Nanobody variants against a response regulatory domain

The target is a response regulatory domain-containing protein, or possibly one domain of it: MSDLLSGMRILVLEDEVLIAMDVEQLCRDNGAADVVVARNLAEIDTDRAAMEFQAAIVDVMLDGTSTLDFARHIHERNVPFVFASGYTDLDEIFAAFPDIAVIGKPYSGSDLVEAGAAAAGRRPA

The starting binder is a nanobody (VHH): QLQLVESGGGLVQAGGSMRLSCAASRNIDYYIMGWHRQAPGKQRELVAKIFLGNAYYADSVKGRFTISRDNTKNTVYLQMNSLKVEDTAVYYCAAWVLGGGDAYWGQGTQVTVSS

Predicted starting complex, target first:
């Protein structure tokens, strides 16, 4: 267990309940002060995300809807984030975000935490 | 300043294999490393990228190309198998800092696939 996410409020966009619970627990186990899960894009907007969260973990597809527009907006606002993807064939997202890490499902918990921390400017000890 | 130097390009017959290398001037552990290519008269396109062992590929190269990295040598590789004439291009190594830093580019290496 590390403190790589210490003090951070983390947004998780994930529509699969068990995956979301695992990611939330992983973030808390690594020091996150709070974790908010959104299961569809109606639950969160880009202005709120930019004001409230130090990092986001963004599923590439959320309840059958691409997160591309959401990701573009938070990227423009310099919100740190990574993609979590079970769908590696989305060329549009692959090419549009060369500076954003994509972590494949089923992911290593250490990879997801390290990628999220690195996006926020932190590195493992 | 991160510097990237590609090597390994050249002439190869269709159906053949080739491995490109990209030597980085410093540690690349927390960079997104990738390969792009530009065929004559075409736009530069992303071929593959890798971060922390998570590798992604353009549809046109899936199953034929493999990106890998050796962090002890600060080197990224592109293994290209079952090469086709349409793979002919200048191949560029690229690196991105996570979270919107500047991209770093190599000078490119020519790959020519003859029929």
């Amino acid at each position: 267990m590390s403190d790589l996410l210490s003090g951070m409020r983390i947004l998780v966009l994930e529509d699969e309940v068990l995956i979301a619970m695992d990611v939330e627990q992983l973030c808390r186990d690594n020091g996150a002060a709070d974790v908010v899960v959104a299961r569809n894009l109606a639950e969160i907007d880009t202005d709120r995300a930019a004001m409230e969260f130090q990092a986001a973990i963004v599923d590439v597809m959320l309840d059958g809807t691409s997160t591309l527009d959401f990701a573009r907006h938070i990227h423009e606002r310099n919100v740190p984030f990574v993609f979590a993807s079970g769908y590696t064939d989305l060329d549009e997202i692959f090419a549009a975000f060369p500076d954003i890490a994509v972590i494949g499902k089923p992911y290593s918990g250490s990879d997801l935490v390290e990628a999220g921390a690195a996006a926020a400017g932190r590195r493992p000890a | 300043q991160l510097q990237l130097v590609e090597s390994g390009g050249g002439l190869v017959q269709a159906g053949g294999s080739m491995r490109l290398s990209c030597a980085a001037s410093r540690n690349i552990d927390y960079y997104i490393m990738g390969w792009h290519r530009q065929a004559p008269g075409k736009q530069r396109e992303l071929v593959a990228k890798i971060f922390l062992g998570n590798a992604y590929y353009a549809d046109s190269v899936k199953g034929r190309f493999t990106i890998s990295r050796d962090n002890t040598k600060n080197t990224v590789y592109l293994q290209m198998n079952s090469l086709k004439v349409e793979d002919t291009a200048v191949y560029y190594c690229a690196a991105w800092v996570l979270g919107g830093g500047d991209a770093y580019w190599g000078q490119g290496t020519q790959v020519t696939v003859s029929s």

The site spans the target's Phe97 to Ala101 loop, the strand from Val102 to Gly104, helices bearing Phe94 and Asp111, and Arg123 and Pro124 near the chain's end. Numbering runs sequentially along each chain, not by an antibody scheme. All structures and binding effects here come from computation, not experiment. Each variant edits the best binder so far, called the reference, and is compared with it.

1. Problem: Binder Trp96, in CDR3, rests against target Pro98 and Asp99. What does W96V do? Solution: It is predicted to weaken binding. No reliable pose emerges, but valine is probably too short to cover this loop.

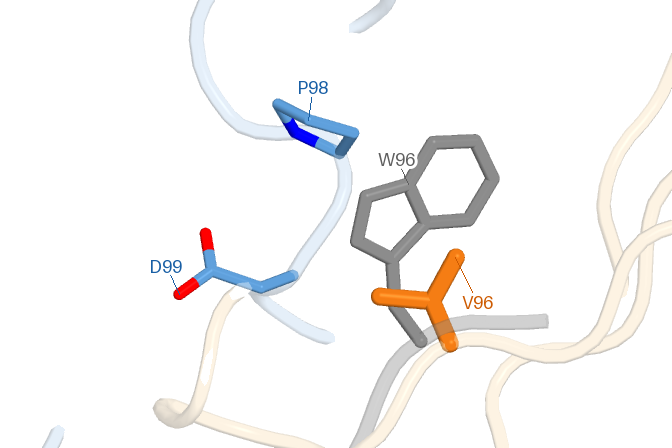
W96V beside target Pro98 and Asp99, with the old side chain gray, the new one orange and target residues blue. Throughout, dashed lines are the polar contacts of just the one model drawn; some don't hold up in repeat predictions, and the text doesn't count them.

2. Problem: The backbone of CDR3 Gly100 hydrogen-bonds to target Asp99. How does G100S fare? Solution: Predicted binding is essentially unchanged, so the reference stays. Serine only grazes Asp99. Elsewhere, binder Asp59 gains a backbone hydrogen bond to target Asp91 while binder Lys62 loses its salt bridge to target Asp89, changes that may offset each other.

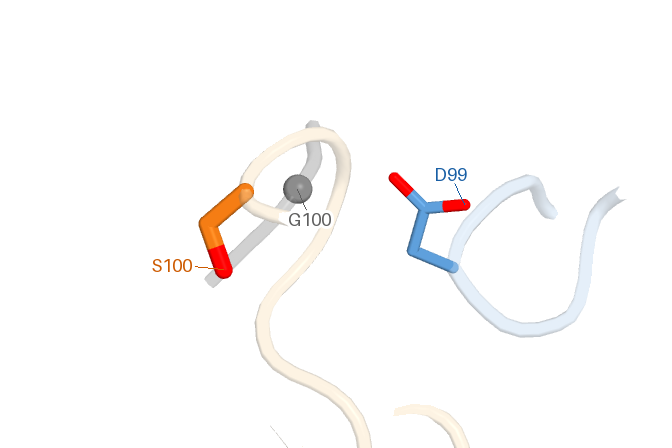
G100S beside target Asp99.

3. Problem: CDR1 Ile32 lies against target Asp99, Ile100 and Ala101. What follows from I32T? Solution: The edit is predicted to weaken binding greatly. The pose is uncertain, though the smaller, polar threonine plausibly gives up nonpolar packing.

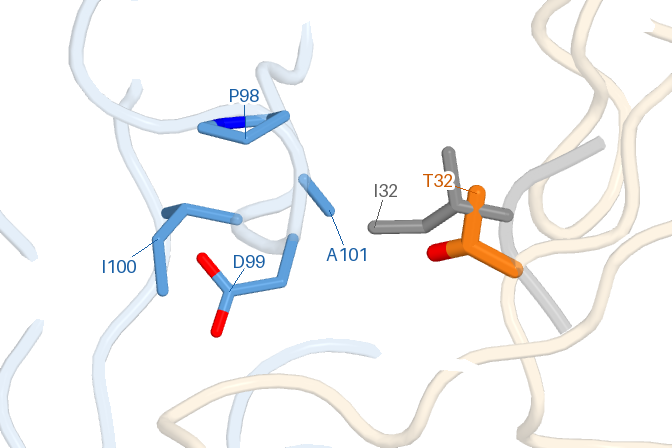
I32T with target Pro98 through Ala101.

4. Problem: CDR2 Tyr56 touches target Thr88, Phe94 and Val102 and hydrogen-bonds to the Gly104 backbone. What happens with Y56L? Solution: It is predicted to strengthen binding and joins the reference. Leucine contacts target Leu90, Phe94 and Val102. Fitting this hydrophobic patch apparently outweighs losing the hydrogen bond.

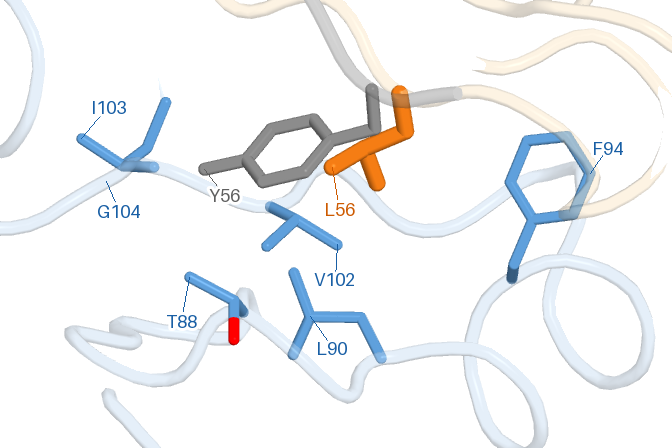
Y56L among target Thr88, Leu90, Phe94, Val102 and Gly104.

5. Problem: In this reference, binder Gly100 only brushes target Asp99. Does G100V matter? Solution: Binding is predicted to weaken. Valine's contact with Asp99 is just as faint, so contacts do not explain the result. A branched residue may restrict the shape of CDR3 more than glycine or serine does.

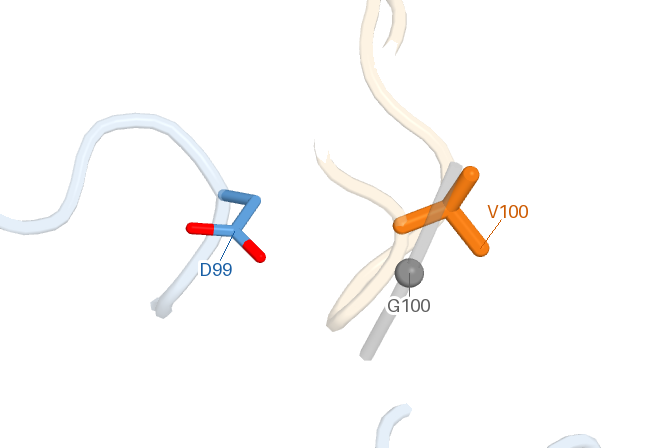
G100V beside target Asp99.

6. Problem: Binder Trp96 covers target Pro98 and Asp99. How does another aromatic ring, W96F, compare? Solution: A large weakening of binding is predicted, with no dependable pose. Aromatic character alone seems insufficient; tryptophan's size or polar ring nitrogen may count.

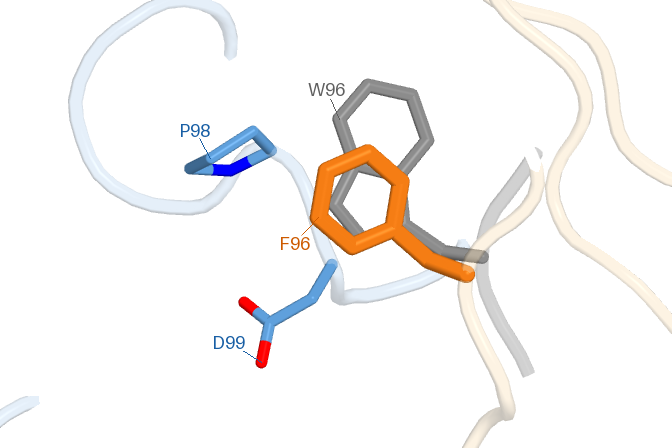
W96F beside target Pro98 and Asp99.

7. Problem: CDR2 Leu52 leans on target Asp111. What is the effect of L52F? Solution: It is predicted to weaken binding sharply, although phenylalanine reaches target Glu114 and Ala115 as well as Asp111. A bulky nonpolar ring may suit this acidic helix face poorly.

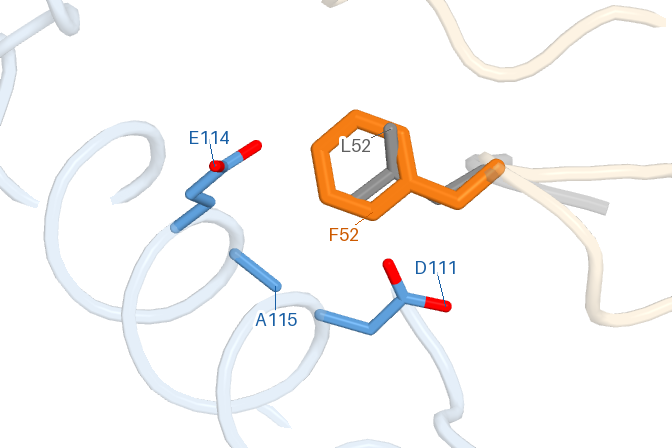
L52F with target Asp111, Glu114 and Ala115.

8. Problem: CDR2 Phe51 sits on target Ala101 and Ala115. What does F51Q bring? Solution: Predicted binding weakens greatly, and the binder cannot be placed with confidence. The alanines offer a nonpolar surface that probably suits a flat ring better than a flexible amide.

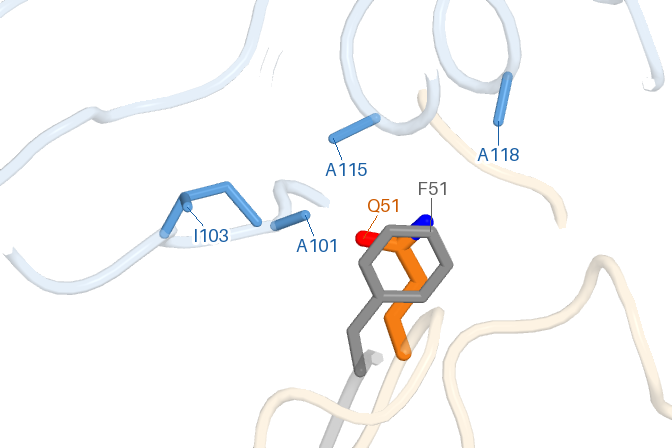
F51Q among target Ala101, Ile103, Ala115 and Ala118.

9. Problem: CDR3 Gly99 and target Asp99 share a hydrogen bond between their backbones. How does G99K fare? Solution: Despite adding a positive charge near an acid, it is predicted to weaken binding severely. No trustworthy pose results; the close backbone approach may leave no room for a long side chain.

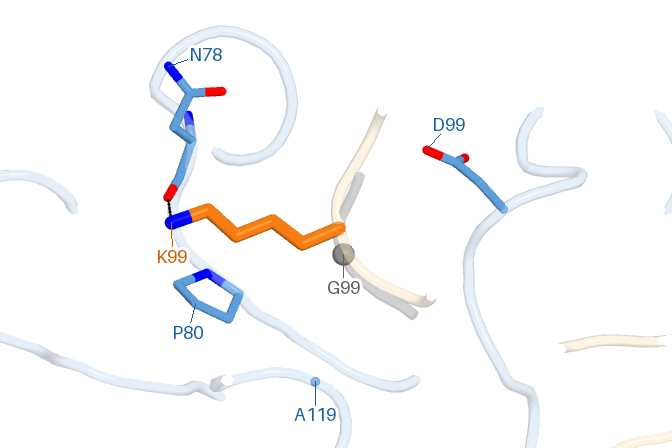
G99K with target Asn78, Pro80, Asp99 and Ala119.

10. Problem: CDR1 Tyr30 lies against target Arg123 and Pro124. What happens with Y30E? Solution: Much weaker binding is predicted, and the pose is unresolved. Glutamate could in principle pair with the arginine, but that apparently cannot replace the ring's broad surface.

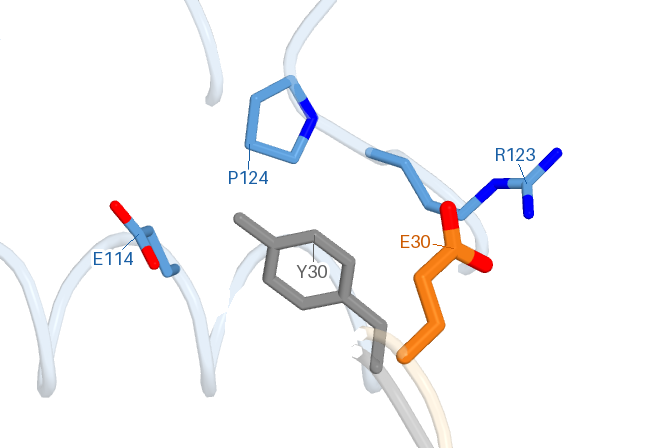
Y30E laid onto the reference pose, near target Glu114, Arg123 and Pro124.

11. Problem: Binder Leu56 meets target Leu90, Phe94 and Val102. What does its isomer do in L56I? Solution: Predicted binding stays about level, and the reference keeps leucine. Isoleucine retains target Phe94 and Val102 but misses Leu90, while binder Asp59 gains a backbone hydrogen bond to target Asp91. The patch seems to accept either shape.

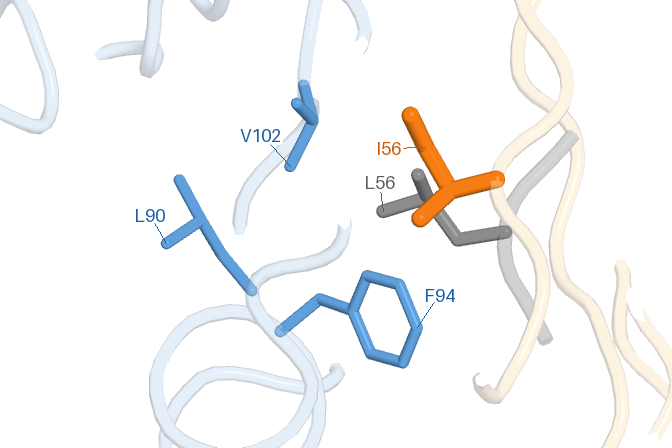
L56I among target Leu90, Phe94 and Val102.

12. Problem: CDR2 Gly53 has no consistent contact with the target. What follows from G53S? Solution: The edit is predicted to strengthen binding and is carried forward. Serine hydrogen-bonds to target Asp111, a likely source of the gain. Binder Tyr30 also reaches target Ala118, although binder Leu52 leaves Asp111 and binder Lys49 loses hydrogen bonds to the backbone of target Phe97 and Ile100.

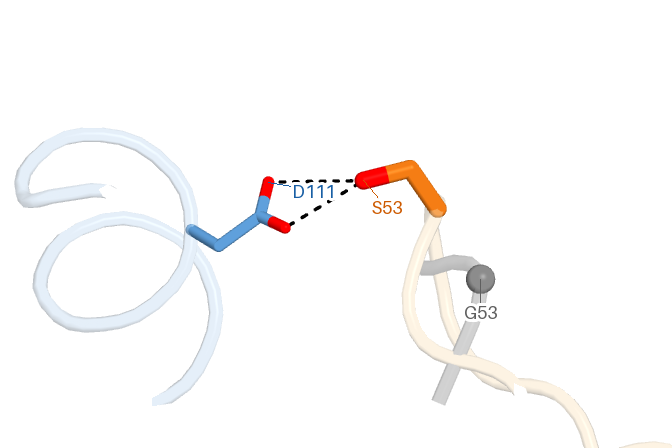
G53S beside target Asp111.

13. Problem: Binder Tyr30 now hydrogen-bonds to target Glu114 and packs against it, Ala118, Arg123 and Pro124. How does Y30D compare? Solution: It is predicted to weaken binding. Aspartate only skims target Arg123 and is probably too short to span this surface. Binder Lys49 regains its hydrogen bonds to the target loop, apparently without making up the loss.

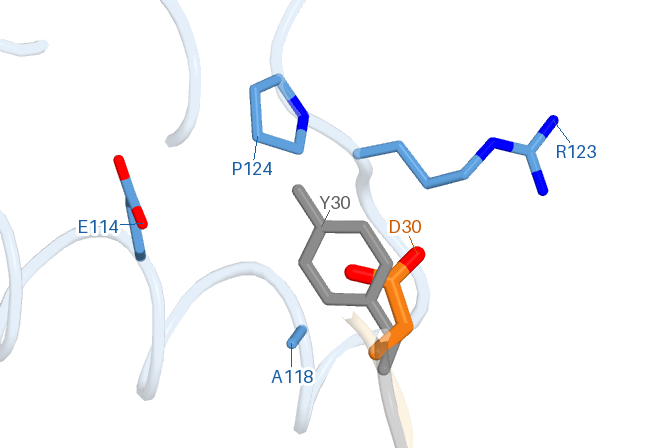
Y30D with target Glu114, Ala118, Arg123 and Pro124.

14. Problem: Binder Ile32 currently contacts target Asp99 and Ile100. What does I32Y do? Solution: Binding is predicted to weaken greatly, with no convincing pose. Tyrosine may crowd the loop. Together with the threonine result, this suggests that both size and nonpolar character matter here.

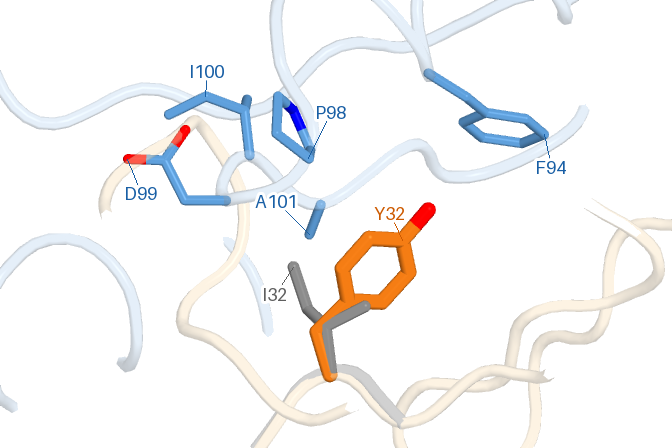
I32Y laid onto the reference pose, near target Phe94 and Pro98 through Ala101.

15. Problem: Binder Trp96 still rests on target Pro98 and Asp99. What is the effect of W96M? Solution: Weaker binding is predicted. Methionine keeps only Pro98, and the backbone of binder Gly101 loses its hydrogen bond to target Asp99. A flexible chain may brace CDR3 less well than tryptophan does.

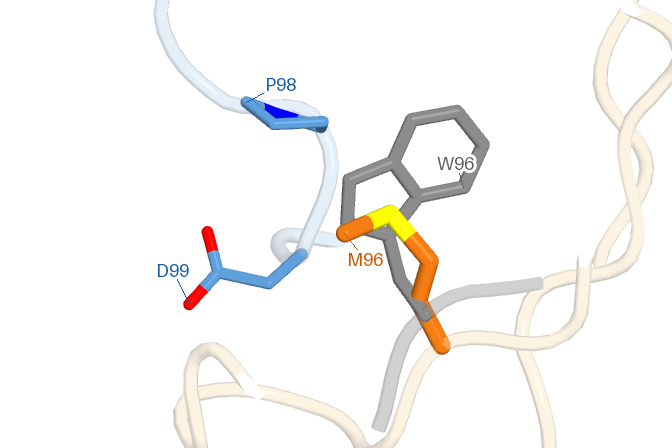
W96M beside target Pro98 and Asp99.

16. Problem: Binder Tyr30 bridges target Glu114, Ala118, Arg123 and Pro124. How does the nonpolar edit Y30I fare? Solution: It is predicted to weaken binding sharply. Isoleucine touches only Arg123 and cannot hydrogen-bond to Glu114 through its side chain. Hydrophobicity alone seems no substitute for tyrosine's reach and hydroxyl.

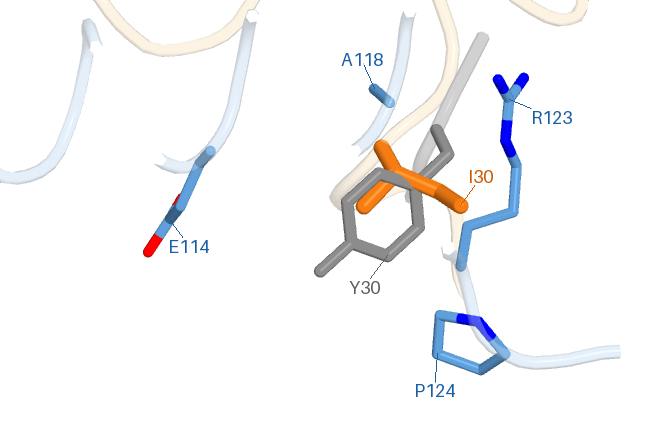
Y30I with target Glu114, Ala118, Arg123 and Pro124.

17. Problem: CDR2 Asn54 hydrogen-bonds to the backbone of target Val102 and touches Ile103. What happens with N54I? Solution: Predicted binding becomes much weaker. Isoleucine contacts target Tyr87, Val102, Ile103 and Gly104, but the hydrogen bond is gone, as is the one between binder Tyr30 and target Glu114. The strand's backbone probably needs a polar partner more than extra packing.

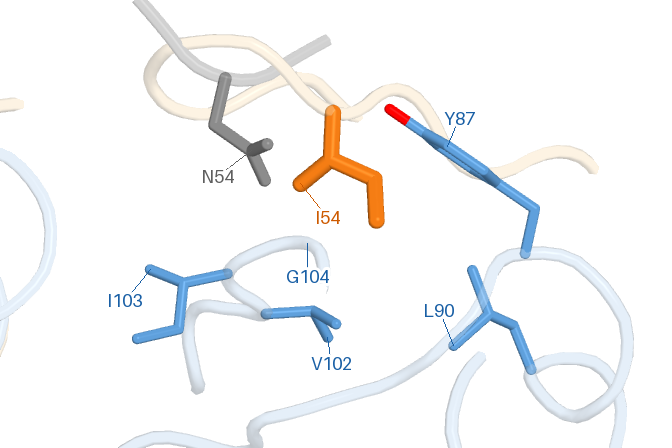
N54I with target Tyr87, Leu90 and Val102 through Gly104.

18. Problem: Binder Trp96 lies over target Pro98 and Asp99. What does W96Y bring? Solution: It is predicted to strengthen binding and joins the reference. Tyrosine keeps both contacts, binder Leu46 reaches target Pro98, and binder Lys49 recovers its hydrogen bonds to target Phe97 and Ile100. Weaker variants recovered those bonds too, so they cannot be the whole reason. Given phenylalanine's result, a ring with a polar group may fit best, although no hydrogen bond from the hydroxyl is seen.

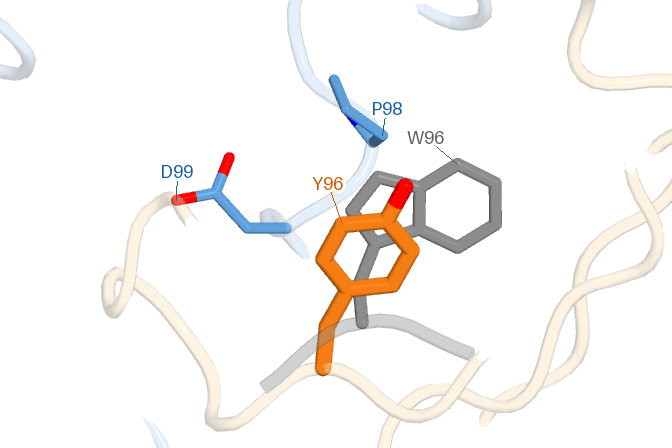
W96Y beside target Pro98 and Asp99.

The best design overall is G53S+Y56L+W96Y: QLQLVESGGGLVQAGGSMRLSCAASRNIDYYIMGWHRQAPGKQRELVAKIFLSNALYADSVKGRFTISRDNTKNTVYLQMNSLKVEDTAVYYCAAYVLGGGDAYWGQGTQVTVSS

It is predicted to bind far more strongly than the start, and its modelled interface is moderately confident.

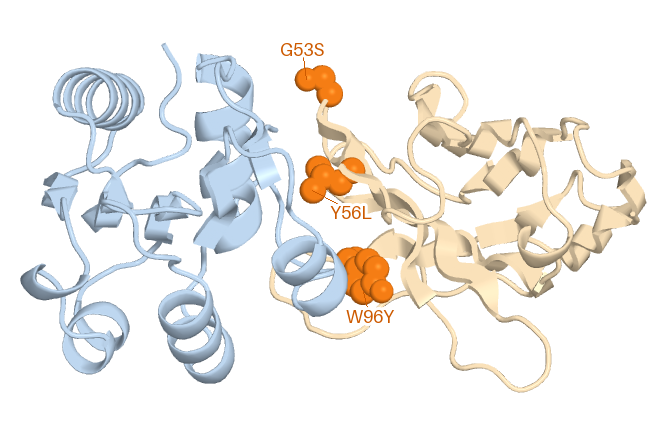
The final complex, with the target pale blue, the binder pale orange and side chains that differ from the start as orange spheres.

For this target, the predictions favor fitted nonpolar packing bordered by hydrogen bonds. In CDR2, they prefer leucine or isoleucine at 56 against target Phe94 and Val102, and phenylalanine at 51 over target Ala101 and Ala115. Small polar binder residues, Ser53 and Asn54, serve target Asp111 and the strand backbone, with binder Leu52 alongside.

Around the target's Pro98 and Asp99 loop, the favored binder has Ile32, Gly99 and tyrosine at 96, with tryptophan second, while its Lys49 bonds to the loop backbone. Glycine or serine suits binder position 100. Binder Tyr30 supplies the long, polar-tipped ring that links target Glu114 with Arg123 and Pro124.

The predictions disfavor, on the binder, acids or isoleucine at 30, threonine or tyrosine at 32, glutamine at 51, phenylalanine at 52, isoleucine at 54, wholly nonpolar side chains at 96, lysine at 99 and valine at 100. Matching the local shape and polarity appears to matter more than touching additional target residues.